Reading a minibinder interface on an NTF2 family protein

How can a small protein cover a surface that mixes oily side chains, exposed backbone and charged groups? Burying hydrocarbon is favorable, but polar groups stripped of water need new partners. That is the problem at this site on a nuclear transport factor 2 family protein from Actinomycetes. Every structure and outcome here is a model's prediction, not an experimental result.

Target sequence: MTHRGNNSTPTTEARLTALLDRAEIAGLIDRYVTALDTADEHRTDEWYLDLFTEDVRLSFPIGDWQGIVGLSEFHRRARLRWEVTLHLSGGHTVAVDGDRALARANVAGTHIARGAAPLAVTPDQRLDVGGHYHVEAVRGDQGWRISALRFTLVWTSGSGTPVGEFPERTVPPTADPGPGGPAGHTA

Starting binder, with three helices: MSREELARNFRKFMREFMYYYRQLQREGIKNPKNRRRFRKRIRRLFRQYFPDESDEDIEDLKYFFI

Predicted complex (target, then binder):
Amino acid sequence: MTHRGNNSTPTTEARLTALLDRAEIAGLIDRYVTALDTADEHRTDEWYLDLFTEDVRLSFPIGDWQGIVGLSEFHRRARLRWEVTLHLSGGHTVAVDGDRALARANVAGTHIARGAAPLAVTPDQRLDVGGHYHVEAVRGDQGWRISALRFTLVWTSGSGTPVGEFPERTVPPTADPGPGGPAGHTA
Amino acid sequence: MSREELARNFRKFMREFMYYYRQLQREGIKNPKNRRRFRKRIRRLFRQYFPDESDEDIEDLKYFFI
């Protein structure tokens, strides 16, 4: 195989660029996963522009989402269905083709039901999920950004549930967060 | 519904959910028609197991596994 530079070996610069691109894209995934576990009231929709394109497409098992508008409230509401969560990502694969990339990661999430004591949970207070993120990314002026992300489930375990109300942390009935919400406004 | 009943019903819901989710994967999860059919099925299933939940709580299901 012949590349620019050496007759059969990519240049050191080309190899370093490939490594940096793969690390940056994996980092976007891991930063998103880390953010899932917080209900940061001060995180704005604009914060997600550090990870995502403005027109990002998100697909989860039960719903799709388009764009940045309303995305912080969407994540906050999802997180607050649980007492605590802990998500881990890893096993990234990244294929870069110019200014586009495809990536995949393993993801596991532990969810503790509301009302449970986080350090003394029983199996009916915990839900574990395992699956994959499938990611498309694009290189822009400020670096790589995720343009599409799909979470696919492989397994679940436990019976901890986000269902039910608790006096101190009842999620209010929803006002629609806006036009950037689930893909239903386009369906 | 007691907390124990909620957990028991949620376990049953998740078993059926995963059954239909695997069918969606076999049919093609990238096809939006297949996803819409699956999600309609899941909403009906959720109402079956949790009849006291509001329509707004059912709409929050779209964010269930983030």
């Amino acid at each position: 195989m012949t590349h620019r530079g050496n007759n059969s070996t990519p240049t050191t610069e080309a190899r370093l660029t490939a490594l940096l691109d793969r690390a940056e894209i994996a980092g976007l995934i891991d930063r998103y996963v880390t953010a899932l576990d917080t209900a940061d009231e001060h995180r704005t929709d604009e914060w997600y522009l550090d990870l995502f394109t403005e027109d990002v497409r998100l697909s989860f098992p039960i719903g799709d989402w388009q764009g940045i508008v309303g995305l912080s409230e969407f994540h906050r509401r999802a997180r607050l269905r649980w007492e605590v969560t802990l998500h881990l990502s890893g096993g990234h694969t990244v294929a870069v083709d110019g200014d586009r990339a495809l990536a995949r990661a393993n993801v596991a999430g532990t969810h503790i039901a509301r009302g449970a004591a986080p350090l003394a949970v029983t199996p009916d207070q915990r839900l574990d999920v395992g699956g994959h993120y499938h990611v498309e990314a694009v290189r822009g002026d400020q670096g790589w950004r995720i343009s599409a992300l799909r979470f696919t489930l492989v397994w679940t375990s436990g019976s901890g549930t986000p269902v039910g109300e608790f006096p101190e942390r009842t999620v209010p009935p929803t006002a629609d967060p806006g036009p950037g919400g689930p893909a239903g406004h386009t369906a | 519904m007691s907390r124990e009943e909620l957990a028991r019903n949620f376990r049953k819901f998740m078993r059926e959910f995963m059954y239909y989710y695997r069918q969606l994967q076999r049919e093609g999860i990238k096809n939006p028609k297949n996803r819409r059919r699956f999600r309609k099925r899941i909403r009906r299933l959720f109402r079956q197991y949790f009849p006291d939940e509001s329509d707004e709580d059912i709409e929050d299901l779209k964010y269930f596994f983030i």

Mutations are always in the binder. Each design is made from, and compared with, the best so far, called the incumbent.

1. How do A7L+L61R affect affinity? Predicted affinity decreases, and the starting binder remains the incumbent. In helix 1, Leu7 touches target Asp124 just as alanine does. In helix 3, Arg61 gives up leucine's packing on target Ile62 and lies against target Arg81, which loses its salt bridge to binder Asp57. Repulsion between the arginines is a plausible cause.

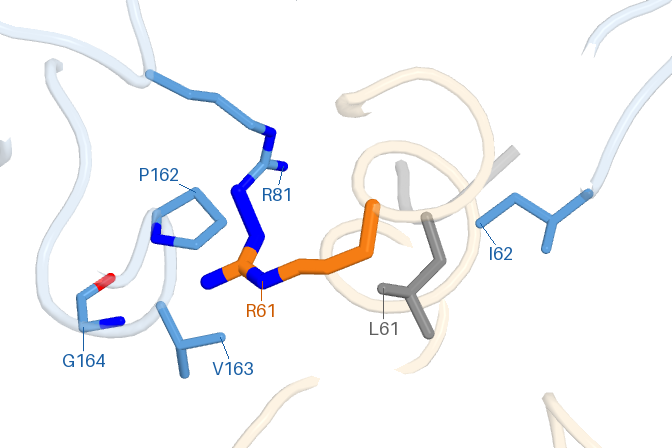
L61R near target Ile62, Arg81 and Val163, with the old side chain gray, the new one orange and target residues blue. Here and below, any dashes link polar atoms that lie close in one sampled model; the text follows the consensus of the predictions, so the two can differ.

2. Does the binder bind better with R35M+F38V? No, it is predicted to bind worse. In helix 2, neutral methionine cannot keep Arg35's salt bridge to target Asp64, and valine loses Phe38's glancing contact with target Pro61. The missing charge pair may matter more, though the mutations are not tested separately.

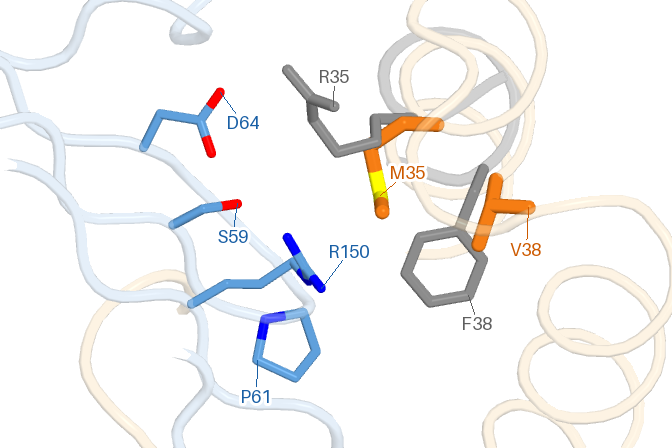
R35M+F38V near target Pro61, Asp64 and Arg150.

3. What would you expect from R39Q+F46V? Expect weaker binding. Arg39 in helix 2 hydrogen-bonds to the backbone of target Phe60, Pro61 and Ile62 and pairs with target Asp64. Shorter, uncharged glutamine holds only Ile62. Further along the helix, valine loses Phe46's contact with target Val163, so either polar or nonpolar losses could be responsible.

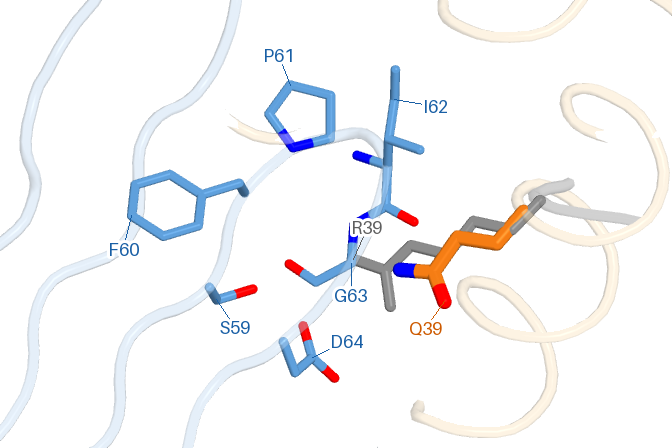
R39Q beside the target loop from Phe60 to Gly63, and Asp64.

4. What does D57I+K62Q do to affinity? It leaves predicted affinity about the same, and the incumbent stays. In helix 3, Ile57 replaces a salt bridge to target Arg81 with packing on that arginine and target Val163. Gln62, like lysine, rests on target Ile62, but trades target Pro182 for Phe74. These exchanges may roughly balance.

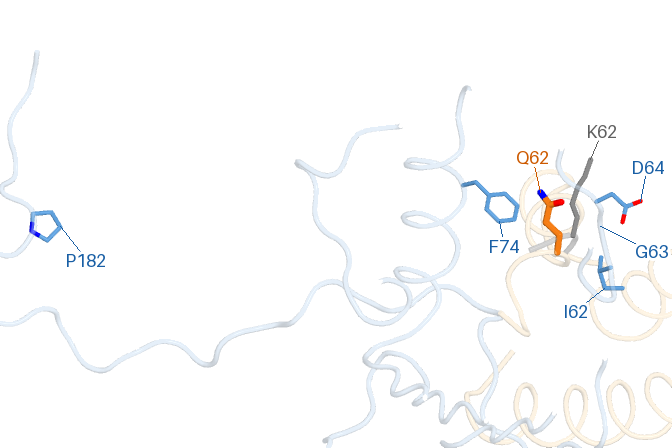
K62Q near target Ile62, Phe74 and Pro182.

5. How would you evaluate R35N+F64L? Predicted affinity decreases sharply. Asn35 loses the salt bridge to target Asp64, and binder Arg39 loses some backbone hydrogen bonds. In the binder's tail, Leu64 keeps phenylalanine's contact with target Pro162 but exchanges target Val163 for Trp82. Removing the charge at 35 again accompanies a decline, perhaps deepened by losing the aromatic ring.

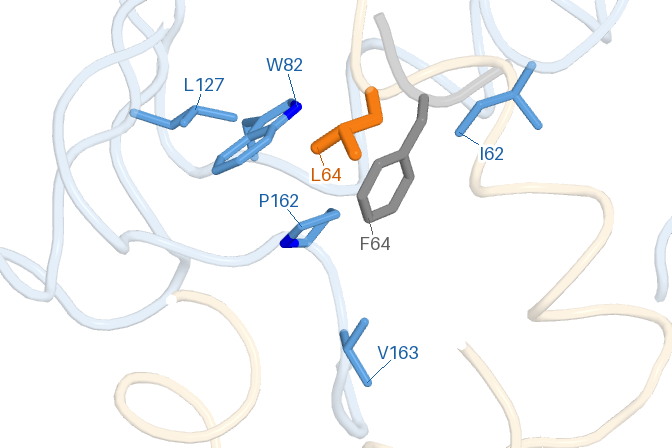
F64L near target Trp82, Pro162 and Val163.

6. Is binding better with R3E+E4D? No, it is predicted to be about the same, so neither is kept. At the start of helix 1, Glu3 loses arginine's hydrogen bond to the backbone of target Arg114, while position 4 has no steady contact either way. Tolerance of a charge reversal suggests that this end contributes little.

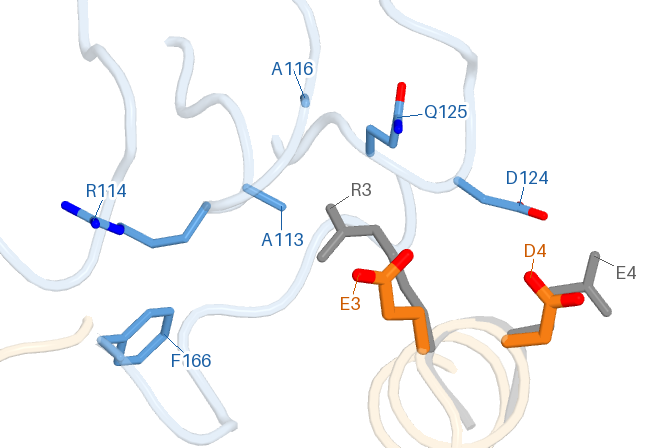
R3E+E4D near target Arg114, Asp124 and Gln125.

7. What should happen with L6A+Y21F? Expect much weaker binding. Both lie in helix 1. Phe21 still packs on target Pro61 and Leu153 but lacks the hydroxyl that bonds to the Leu153 backbone, and binder Gln25 loses its bond there too. Ala6 gives up leucine's contact with target Val163. Leaving a strand's backbone unpartnered is probably costly, although the lost packing may share the blame.

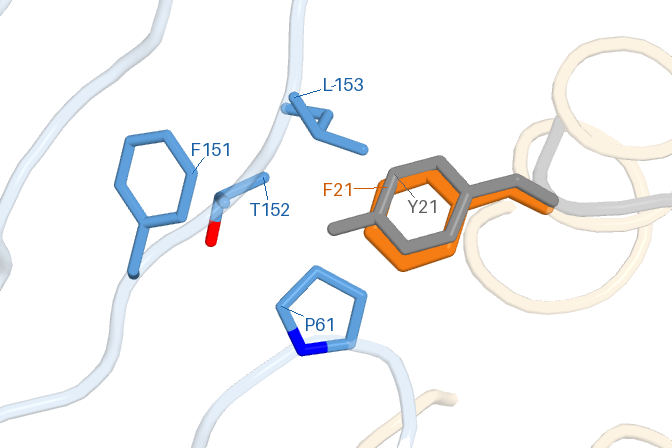
Y21F near target Pro61, Thr152 and Leu153.

8. What do A7S+I66V do to affinity? They raise predicted affinity, and this design becomes the incumbent. Where alanine only touches target Asp124, serine hydrogen-bonds to its backbone and to target Ser159. At the binder's C-terminus, valine keeps isoleucine's packing on target Phe60 and Phe74 and adds Ala78, though a backbone bond to target His87 disappears. Either the new hydroxyl or a better terminal fit could explain the gain.

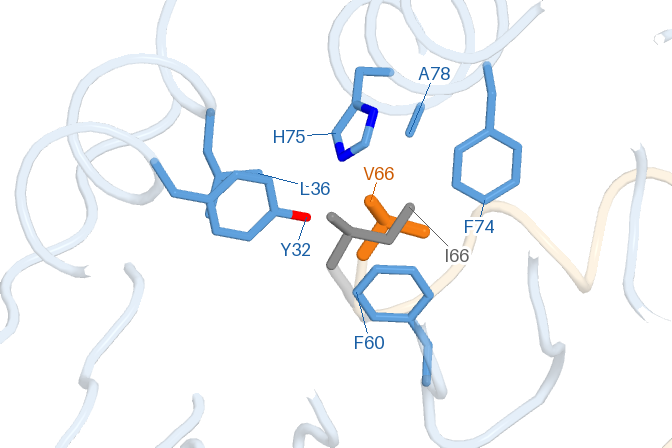
I66V near target Phe60, Phe74 and Ala78.

9. How does affinity respond to Y21V+Q25A? Predicted affinity falls steeply. Val21 only grazes target Leu153 and leaves target Pro61, while Ala25 makes no steady contact. Both hydrogen bonds to the Leu153 backbone vanish, and the binder shifts position. Together with design 7, this suggests that these polar side chains anchor helix 1 to the strand.

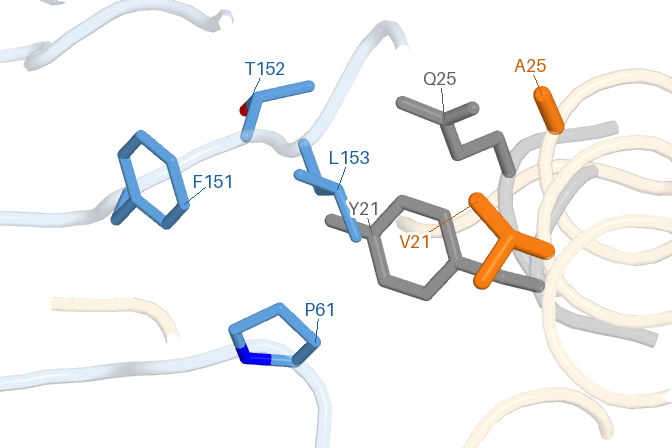
Y21V+Q25A near target Pro61, Thr152 and Leu153.

10. Does the binder do better with S7Y+E53P? No, predicted binding is about the same, and the incumbent stands. Tyr7 trades serine's hydrogen bonds for packing on target Ala113, Asp124, Gln125 and Thr161. Pro53, in the loop before helix 3, loses glutamate's contact with target Val163. Position 7 apparently has room for a ring, whose packing may offset the lost bonds.

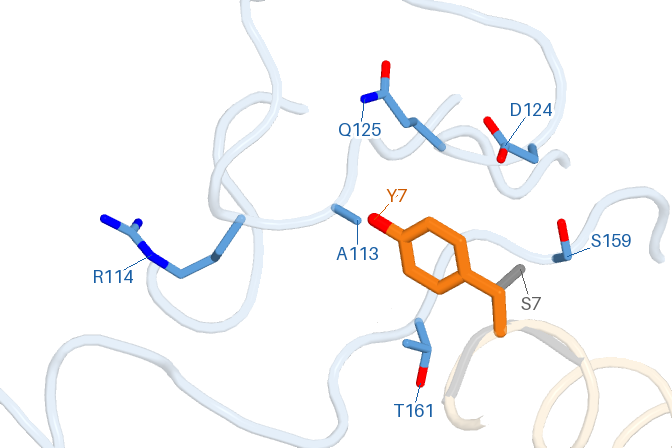
S7Y near target Ala113, Asp124, Gln125 and Thr161.

11. What would you expect of I29T+F65L? Expect roughly unchanged binding, with neither mutation kept. In the loop after helix 1, Thr29 hydrogen-bonds to target Arg150, which isoleucine only brushes. In the tail, Leu65 loses phenylalanine's contact with target Ile62 but retains Pro61, Val129 and Leu153. Leucine seems large and oily enough for this patch.

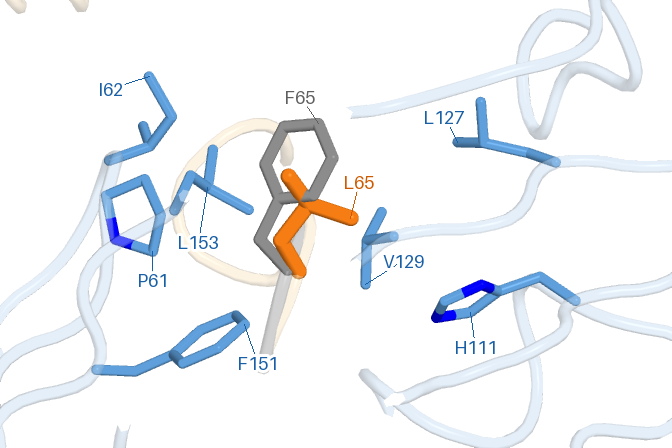
F65L among target Pro61, Ile62, Val129 and Leu153.

12. What do F10H+Y63L do to affinity? They greatly reduce predicted affinity. Phe10 in helix 1 lies across target Leu127 and the loop from Ser159 to Val163. Histidine gains a hydrogen bond to the target Gly160 backbone but loses Pro162 and Val163. In helix 3, Leu63 leaves target Arg77 and meets Phe60 and His75. The new bond may not repay the cost of burying a more polar ring, though both mutations could contribute.

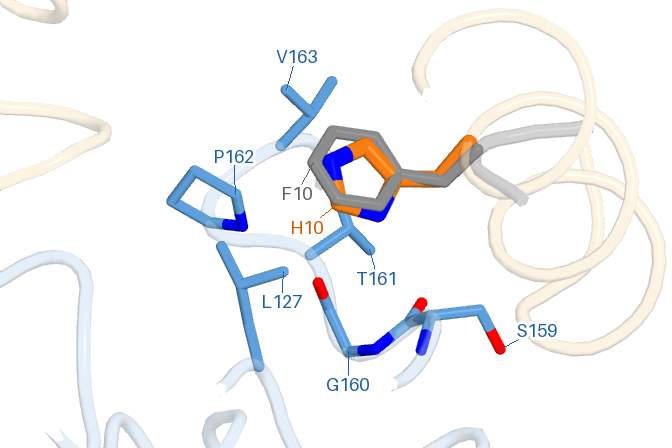
F10H against target Leu127 and the loop from Ser159 to Val163.

13. How would you evaluate F50Y+Y63F? Predicted affinity decreases. In the loop after helix 2, Tyr50 packs on target Val163 as phenylalanine does. Phe63 keeps target Phe74 and Ala78 but, like leucine, trades Arg77 for Phe60 and His75. Binder Arg35 also loses its salt bridge. Tyrosine's hydroxyl may help set the ring's position, although no hydrogen bond from it to the target is evident.

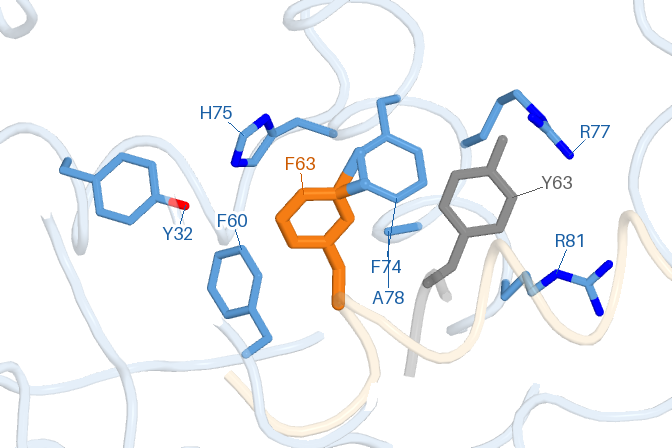
Y63F near target Phe74, His75, Arg77 and Ala78.

14. Is binding better with F10Y+E53I? No, it is predicted to be far worse. Tyr10 keeps most of phenylalanine's contacts but loses target Val163, which Ile53 only skims. These changes hardly explain so large a drop. Since position 53 tolerates proline in design 10, and histidine at 10 also accompanies a steep fall, the likelier cause is a polar group at position 10.

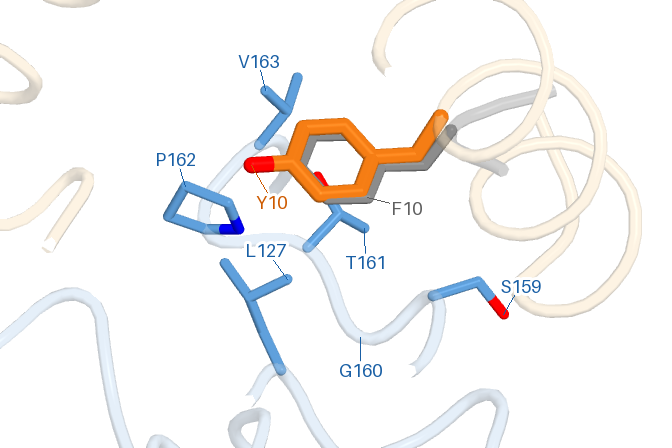
F10Y against target Leu127 and the loop from Ser159 to Val163.

15. What would you expect with F50E+F65D? Expect far weaker binding. In the incumbent, Phe50 covers target Val163, and Phe65 meets target Pro61, Ile62, Val129 and Leu153. With both replaced by acids, no reliable bound arrangement emerges, so new contacts cannot be assigned. Carboxylates are costly to bury against hydrocarbon, which could explain why leucine is tolerated at 65 while this pair is not.

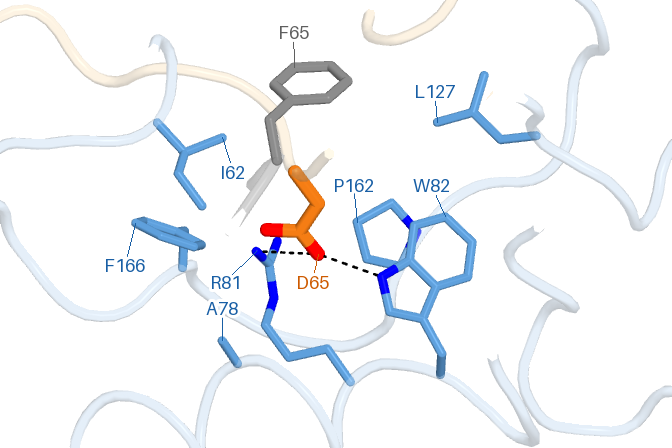
F65D with target Ile62, Trp82, Leu127 and Pro162.

16. What does K30Y+Y63A do to affinity? It reduces predicted affinity. In the loop after helix 1, Tyr30 packs on target Arg150, which lysine hardly reaches. Ala63 retains target Phe74 but loses Arg77 and Ala78, and binder Arg35 again loses its salt bridge. Every replacement of Tyr63 gives up Arg77, hinting that tyrosine's reach matters, though each comes with a second mutation.

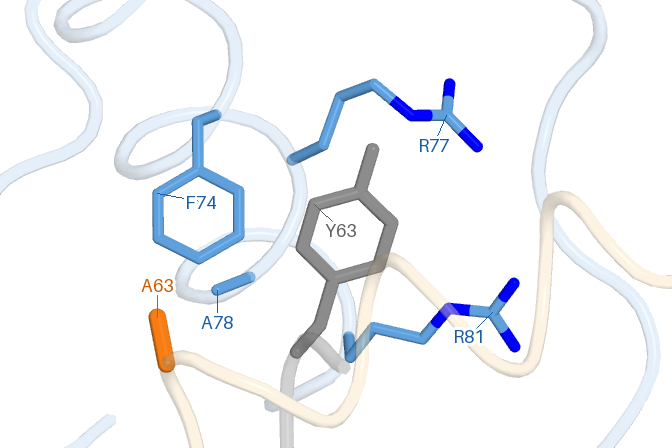
Y63A near target Phe74, Arg77 and Ala78.

17. How do R35K+D57E affect affinity? Predicted affinity increases, making this design the incumbent. Lys35 keeps the salt bridge to target Asp64 and adds hydrogen bonds to target Ser59 and the Phe60 backbone, the latter lost by binder Arg39. Asp57 has no steady contact in the previous incumbent, whereas the longer Glu57 pairs with target Arg81 and Arg169. Both mutations preserve charge while apparently placing it better, and either may drive the gain.

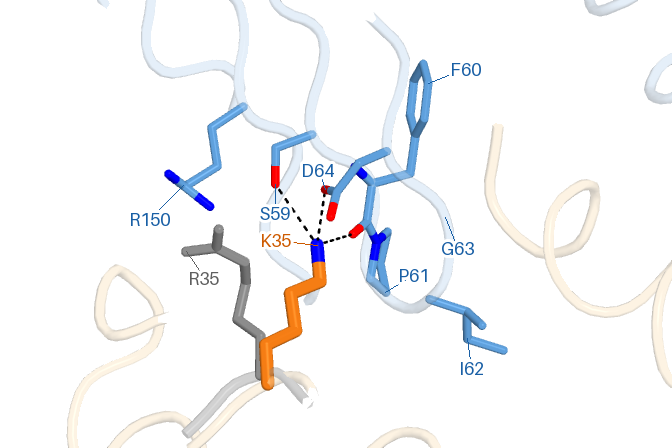
R35K near target Ser59, Phe60, Asp64 and Arg150.

18. Does the binder bind better with S7V+R39K? No, predicted binding is about the same, and the incumbent stays. Val7 touches target Asp124 without serine's hydrogen bonds, suggesting that those bonds are dispensable. Lys39 loses packing on target Ile62 but keeps the bond to its backbone and the salt bridge to target Asp64. Unlike glutamine in design 3, lysine preserves the charge, which may be what counts.

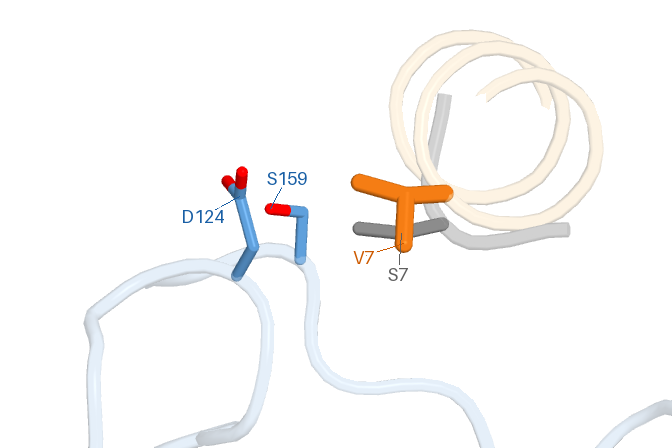
S7V near target Asp124 and Ser159.

The best design overall is design 17, which carries A7S+R35K+D57E+I66V and is predicted to bind better than the starting binder, with a confidently modelled interface.

Final binder: MSREELSRNFRKFMREFMYYYRQLQREGIKNPKNKRRFRKRIRRLFRQYFPDESDEEIEDLKYFFV

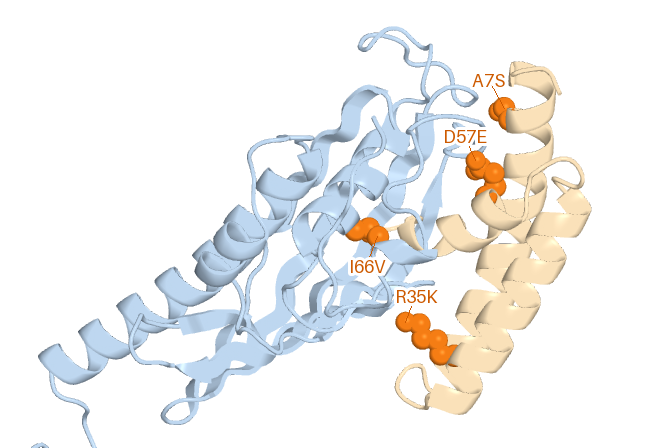
The final complex, with the target pale blue, the binder pale orange and side chains that differ from the start as orange spheres.

What does this target want from a binder? Because mutations come in pairs, individual preferences are inferences. The predictions favor a nonpolar center: phenylalanine at binder position 10 against target Leu127 and the Ser159 to Val163 loop, large hydrophobic side chains at 46, 50, 61 and 64 around target Ile62 and Val163, and phenylalanine or leucine at 65. They favor binder Tyr21 and Gln25 bonding to the target Leu153 backbone, and binder Tyr63 and Val66 against the helix bearing target Phe74 and Ala78.

Around that center, they favor positive charges at binder positions 35 and 39 facing target Asp64, with lysine at 35, and glutamate at 57 reaching target Arg81 and Arg169. Binder positions 3, 4 and 7 appear permissive. The predictions argue against polar rings at 10, acids on the hydrophobic patches, arginine at 61, neutral side chains at 35 or 39, and replacing either Tyr21 or Tyr63.